Side-chain replacements in a minibinder against a DUF3168 domain-containing protein

The target was a DUF3168 domain-containing protein from Alphaproteobacteria.

Target sequence: MRHAEARAEIETRFAALWVATPVAFENVAFEPPADDSPWVRLAVVSDGAELASIGGPPRRHRCHGHVSLEISVPAGSGSRAAHDLADQALDLFAGWPVSELIFLAGAPEPARQSGQAYRVAVTVPFRHDDLR

Starting binder sequence: SLRFLMIIVYPDGSIELKPENVSEKEAKKVLKRVRKLLEKFMKLKPGKRRIEKIKDNGKERLKVVLMNYEDGTVYAAVIVN

Here is the predicted structure of the unmutated complex.
């Protein structure tokens, strides 16, 4: 599984299964909801690779990455909404089937306030092997 | 258990099916059912994202999320109800 394939499968499956809010995808035009309702930004980040085989070709390139889901809710609206959405995101990735794409345990990061938004990022590590 | 099918249509017209809790026979039936939608979507400008719902007797049977990539590859995520 190549990096571009892993990214596309993550983006497309997430787009199909995530119904709780609008989604901002990487390098795609997006306007936050005008009514300040919650929304999320999905990013797929490559974290490097190592050789995981002896000999070859083909060689096993073990690629690491993480999903970053940044959840935005209105500032001053409390913490529950963002963390309920974080739990839904964790459930989505924990339910990912055994495949070429392997997700590891994810967690929310400490919340941050940015202007009129309260933001919680969920990070879910993954790996996939590229045989080339 | 989620019943799900990823359909990948490559620029050369070849197709890959990745089922989850969906038999190979059912995956082929789903592909036949969404084929015209895939052919229509492949002709659209890259970077487009589309959601389509297919119903039988008012019941949603398929939810199809289509993502068109700049190299001409189409990813279709299908939730099978």
């Amino acid at each position: 599984m190549r990096h571009a394939e892993a990214r596309a499968e993550i983006e497309t499956r997430f787009a199909a299964l995530w119904v709780a809010t609008p989604v901002a995808f990487e390098n795609v035009a997006f306007e936050p909801p005008a009514d300040d309702s919650p929304w999320v930004r999905l990013a797929v980040v490559s974290d490097g690779a190592e050789l995981a085989s002896i000999g070859g070709p083909p060689r096993r390139h073990r690629c690491h990455g993480h999903v970053s889901l940044e959840i935005s809710v209105p500032a001053g609206s409390g913490s529950r909404a963002a963390h309920d959405l974080a739990d839904q995101a964790l459930d989505l990735f924990a339910g990912w089937p055994v495949s070429e794409l392997i997700f590891l345990a994810g967690a929310p990061e400490p919340a941050r306030q940015s202007g009129q938004a309260y933001r919680v990022a969920v990070t879910v590590p993954f790996r996939h092997d590229d045989l080339r | 258990s989620l019943r799900f099918l990823m359909i990948i249509v490559y620029p050369d017209g070849s197709i890959e099916l990745k089922p989850e809790n969906v038999s190979e026979k059912e995956a082929k039936k789903v592909l036949k059912r969404v084929r015209k939608l895939l052919e229509k979507f492949m002709k659209l400008k890259p970077g487009k994202r589309r959601i389509e719902k297919i119903k039988d007797n008012g019941k949603e049977r398929l939810k199809v999320v289509l993502m068109n990539y700049e190299d001409g590859t189409v990813y279709a995520a299908v939730i099978v109800n």

All structures and changes in binding were computed, not measured in the laboratory.

The first trial changed the binder's Val65 to Phe, Tyr75 to Asp and Ala77 to Gly. The starting design, as the incumbent, was predicted to remain by far the better binder. These strand residues had lain against a target helix: Val65 on Ala15 and Ala16, Tyr75 on Ala8, Glu9 and Thr12, and Ala77 on Thr12. The variant could not be placed reliably, so its contacts were unknown.

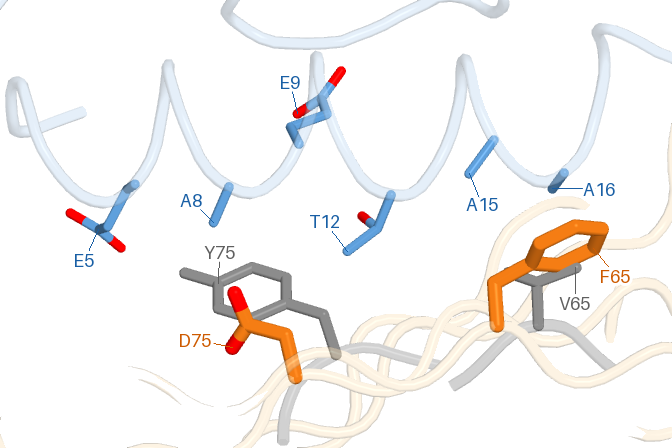
Val65 to Phe and Tyr75 to Asp near target Ala8, Glu9, Thr12, Ala15 and Ala16, with old side chains gray, new ones orange and target residues blue. These views use one predicted model apiece and draw its polar contacts as dashes; the discussion ignores those that don't recur across predictions.

The second trial combined Leu2 to Arg, Met6 to Phe and Lys18 to Arg, which sharply reduced predicted affinity. Arg2 still touched target Leu17, while Phe6 traded target Arg13 for Glu9. Arg18 kept the salt bridge to target Glu9 but lost the one to Glu100, and binder Ile79 left target Ala16. No single replacement could be blamed.

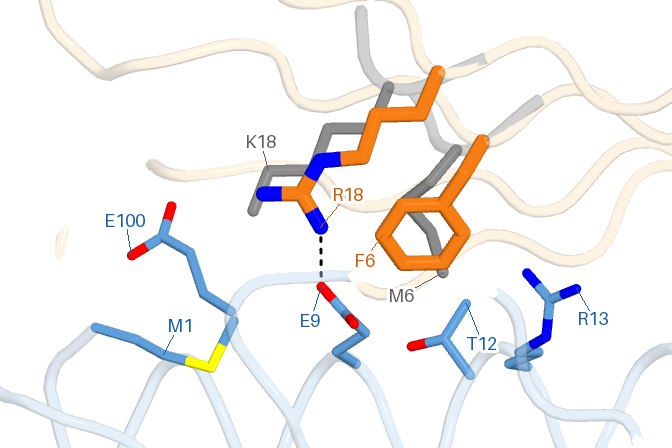
Met6 to Phe and Lys18 to Arg, with target Glu9, Thr12, Arg13 and Glu100.

The third trial, Tyr75 to Ile, gave a much weaker binder in the model. Isoleucine reached target Ala8 and Thr12 but not Glu9. Binder Tyr69 gained a hydrogen bond to target Thr12, but binder Met6, Lys18 and Ile79 lost their respective contacts with target Thr12, Glu100 and Ala16. The broad ring had probably helped seat the whole sheet.

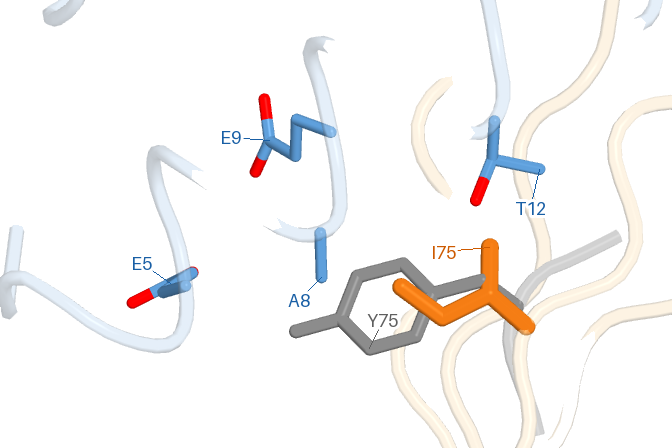
Tyr75 to Ile, with target Glu5, Ala8, Glu9 and Thr12.

With Arg49 to Val, in the fourth trial, the binder was expected to hold the target far more loosely. The arginine had reached from its strand to Phe25 in a target loop. No dependable pose emerged for the variant, though a short valine might simply have fallen short of that ring.

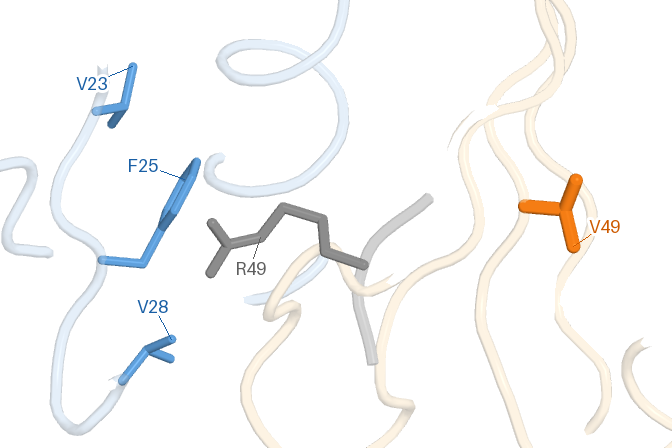
Arg49 to Val, laid onto the earlier design's pose, with target Val23, Phe25 and Val28.

The fifth trial brought Tyr10 to Lys, Lys48 to Ala and Asn57 to Lys, which together raised computed affinity. Tyr10 had only grazed target Glu5, and none of the new side chains touched the target consistently, so the contacts did not explain the gain. This variant became the incumbent.

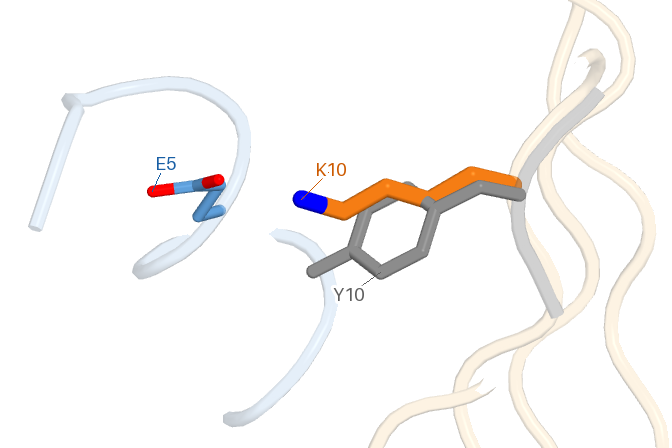
Tyr10 to Lys, with target Glu5.

The sixth trial changed Phe4 to Glu, Glu20 to Tyr and Ile79 to Trp, and the incumbent was predicted to outperform it by a wide margin. Glu4 stayed against target Arg13 and added a salt bridge to it. Tyr20 kept target Pro97 but gave up its own position's bridge to Arg13, and Trp79 kept target Leu17 but lost Ala16. A new charge pair evidently did not offset the other changes.

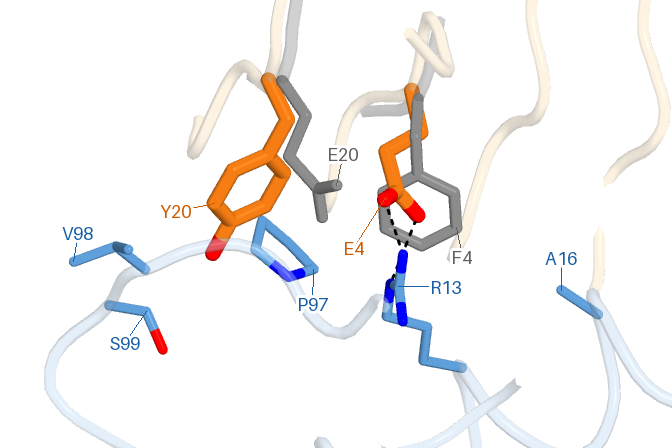
Glu20 to Tyr and Phe4 to Glu, with target Arg13, Ala16 and Pro97.

In the seventh trial, Met67 to His enhanced predicted affinity. In the incumbent, this strand methionine had rested on target Glu11, Thr12 and Phe25. Histidine let go of Glu11, stayed against the other residues and formed a hydrogen bond to Thr12. A ring that could both pack and pair with a hydroxyl plausibly suited this partly polar patch. The replacement was carried forward.

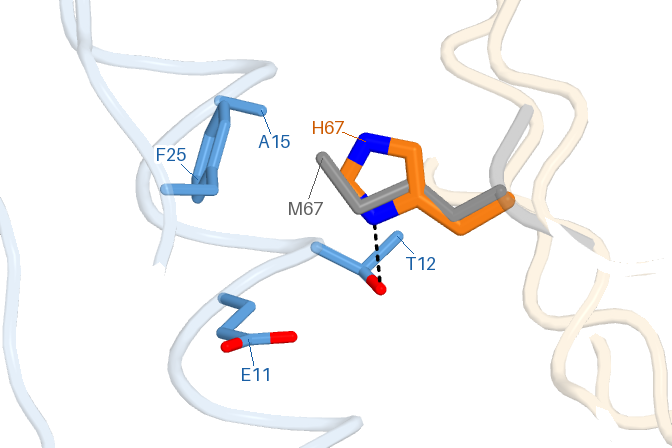
Met67 to His, with target Glu11, Thr12, Ala15 and Phe25.

The eighth trial, Arg49 to Trp, was modelled as a weaker binder than the incumbent. By now Arg49 formed a salt bridge with target Glu11 as well as touching Phe25. Tryptophan spread over target Glu11, Thr12, Ala15 and Phe25, but the bridge vanished, and binder His67 lost both its hydrogen bond and its packing with Thr12. Broader coverage apparently did not repay those losses.

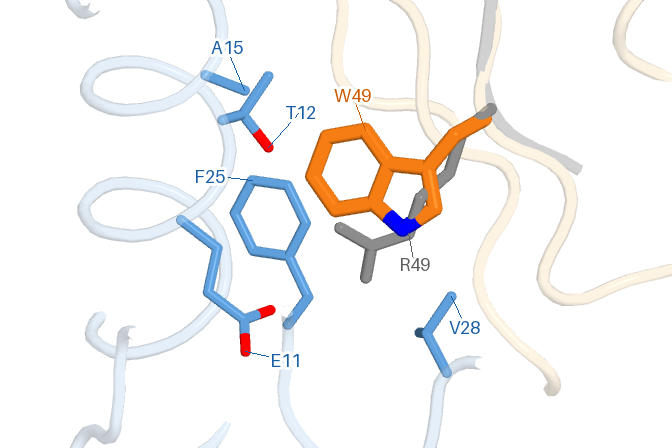
Arg49 to Trp, with target Glu11, Thr12, Ala15 and Phe25.

After Tyr69 to Lys, in the ninth trial, the binder was expected to bind much more loosely. Lysine still lay against target Ala8 and turned the tyrosine's hydrogen bond with target Glu11 into a salt bridge. The contacts alone did not account for the drop; perhaps a rigid ring held this spot better than a flexible chain.

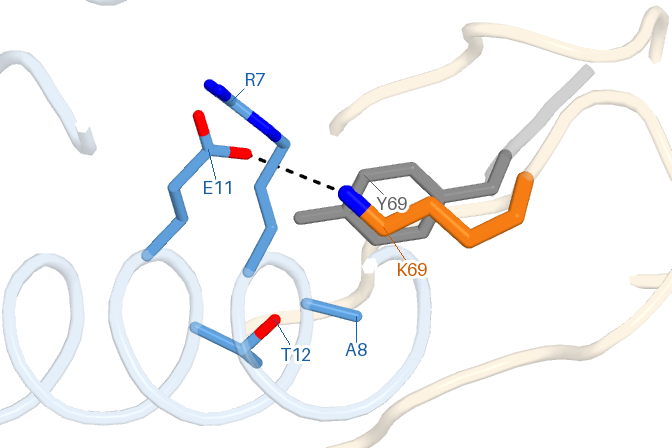
Tyr69 to Lys, with target Arg7, Ala8, Glu11 and Thr12.

The tenth trial joined Phe4 to Trp, Arg49 to Lys and Ile79 to Ala, and computed affinity fell steeply. The original residues had met target Arg13, Glu11 and Phe25, and Ala16 and Leu17, respectively. The variant's placement was too uncertain to read, and the trial could not show whether lysine alone might stand in for arginine.

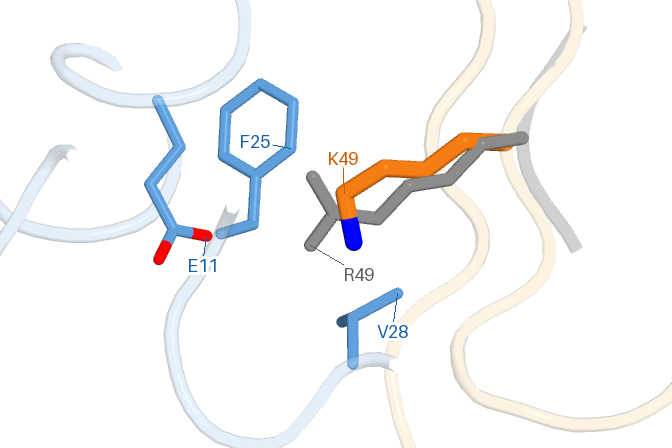
Arg49 to Lys, with target Glu11, Phe25 and Val28.

The eleventh trial made Arg49 to Ile, Val65 to Ile and Ile79 to Met, leaving the incumbent far ahead in predicted binding. Ile65 and Met79 preserved the hydrophobic contacts along target Ala15, Ala16 and Leu17. Ile49 touched target Phe25 but could not pair with Glu11, and binder Lys18 lost its bridge to target Glu100. The missing charge pairs may have mattered, though no replacement was isolated.

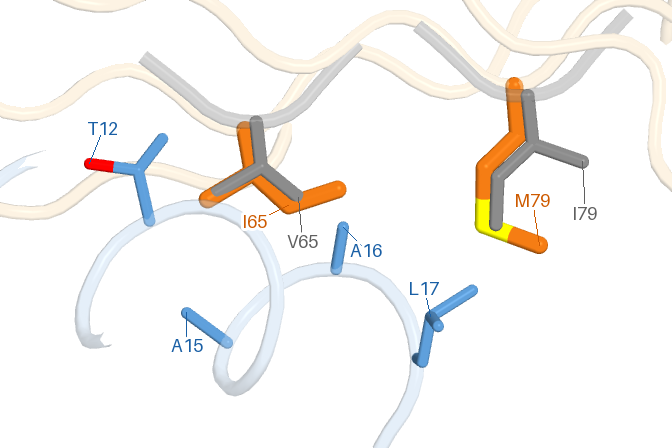
Val65 to Ile and Ile79 to Met, with target Thr12, Ala15, Ala16 and Leu17.

In the twelfth trial, Glu20 to Arg reduced predicted affinity. This strand position still touched Pro97 in a target loop, and binder His67 picked up target Glu11, but the salt bridge to target Arg13 disappeared. A positive charge was probably unwelcome beside that arginine.

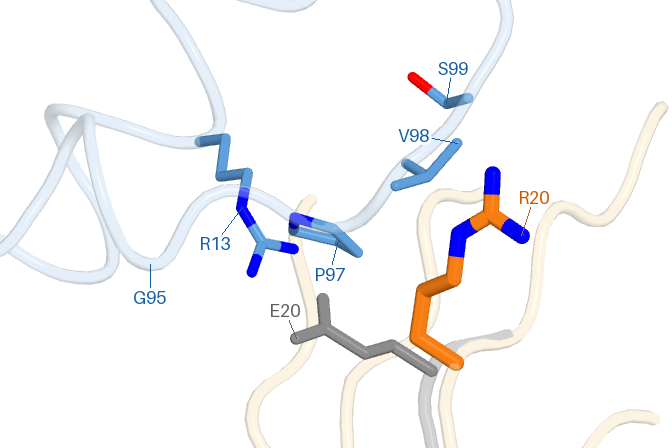
Glu20 to Arg, with target Arg13, Gly95 and Pro97.

The thirteenth trial, Glu20 to Asp, was predicted to be about as effective a binder as the incumbent. The shorter acid retained both the bridge to target Arg13 and the contact with Pro97, suggesting that charge mattered more here than length. The incumbent kept its glutamate.

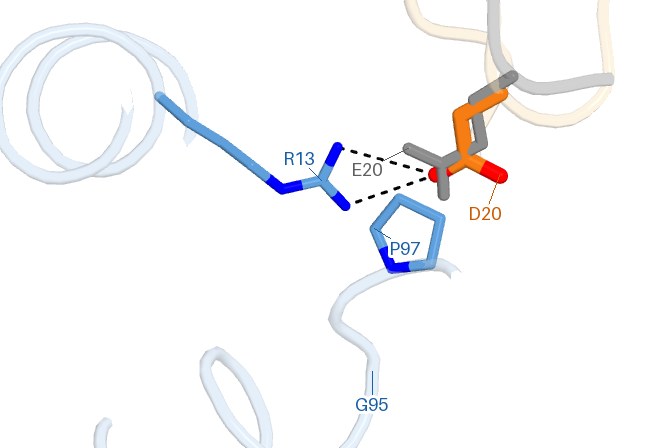
Glu20 to Asp, with target Arg13, Gly95 and Pro97.

With Leu2 to Phe, Arg49 to Phe and Ala76 to Tyr, in the fourteenth trial, modelled binding became far looser. Leu2 had lain on target Leu17, Arg49 had engaged target Glu11 and Phe25, and Ala76 had only brushed target Thr12. No trustworthy arrangement was found, so the loss could not be divided among the new rings.

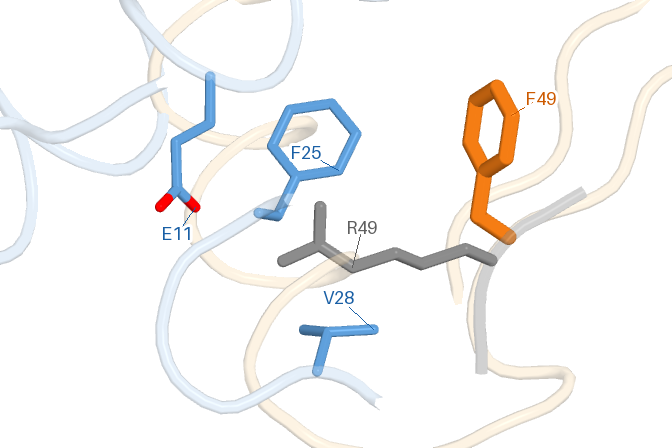
Arg49 to Phe, laid onto the earlier design's pose, with target Glu11, Phe25 and Val28.

The fifteenth trial made Tyr75 to Asp on its own, and computed affinity dropped greatly. Like isoleucine earlier, aspartate touched target Ala8 and Thr12 but missed Glu9. New contacts from binder His67 to target Glu11 and from binder Tyr69 to target Thr12 did not compensate. Since a hydrophobic and an acidic replacement both fared badly, the missing ring seemed the common cause.

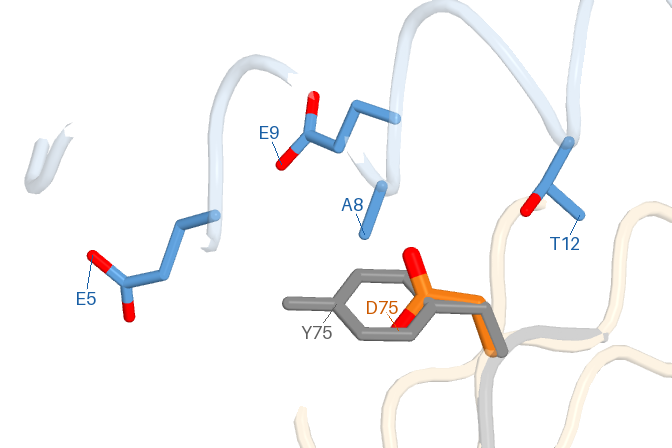
Tyr75 to Asp, with target Glu5, Ala8, Glu9 and Thr12.

The sixteenth trial combined Leu2 to Phe, Phe4 to Tyr and Ile8 to Val, and the incumbent was predicted to remain the better binder. Phe2 and Tyr4 kept their respective partners, target Leu17 and Arg13. Val8 lost a faint contact with target Glu9, and binder Met6 came away from target Arg13. These small losses might explain the decline, but could not be assigned to one replacement.

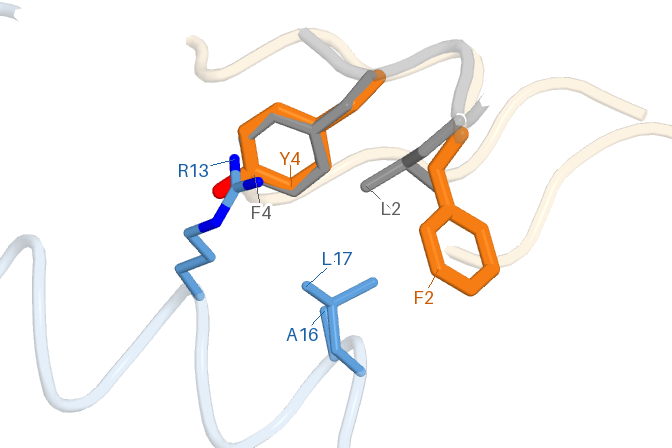
Leu2 to Phe and Phe4 to Tyr, with target Arg13, Ala16 and Leu17.

The best design overall carried Tyr10 to Lys, Lys48 to Ala, Asn57 to Lys and Met67 to His. It was predicted to bind far better than the starting design, with a confidently modelled interface.

Final binder sequence: SLRFLMIIVKPDGSIELKPENVSEKEAKKVLKRVRKLLEKFMKLKPGARRIEKIKDKGKERLKVVLHNYEDGTVYAAVIVN

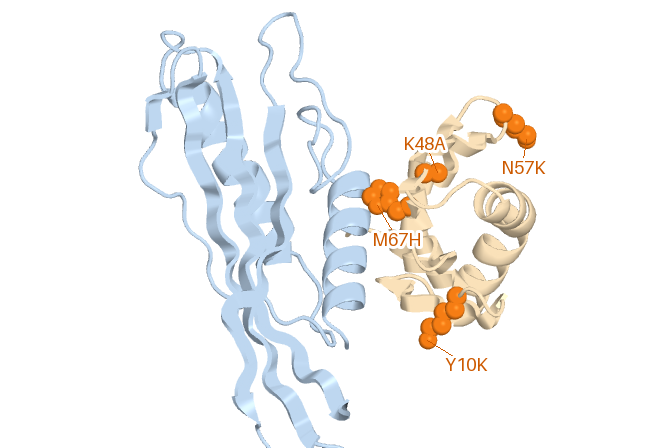
The final complex, with the target pale blue, the binder pale orange and the side chains that differ from the start as orange spheres.

The predictions favored a binder sheet laid along the target helix from Ala8 to Leu17. On the binder, they preferred tyrosine at 75 over target Ala8, Glu9 and Thr12, tyrosine at 69 beside target Glu11, and histidine at 67 hydrogen bonding to target Thr12. They also favored arginine at 49, spanning target Glu11 and Phe25, and either acid at 20, facing target Arg13.

Binder Lys18, paired with target Glu9 and Glu100, and the hydrophobic Leu2, Phe4, Met6, Val65, Ala77 and Ile79 completed the main contact surface, although these were only ever changed in groups. The predictions argued against giving up either tyrosine ring, putting a hydrophobic residue at binder position 49, or placing a positive charge at 20. A new salt bridge or wider packing was not enough by itself to improve predicted binding.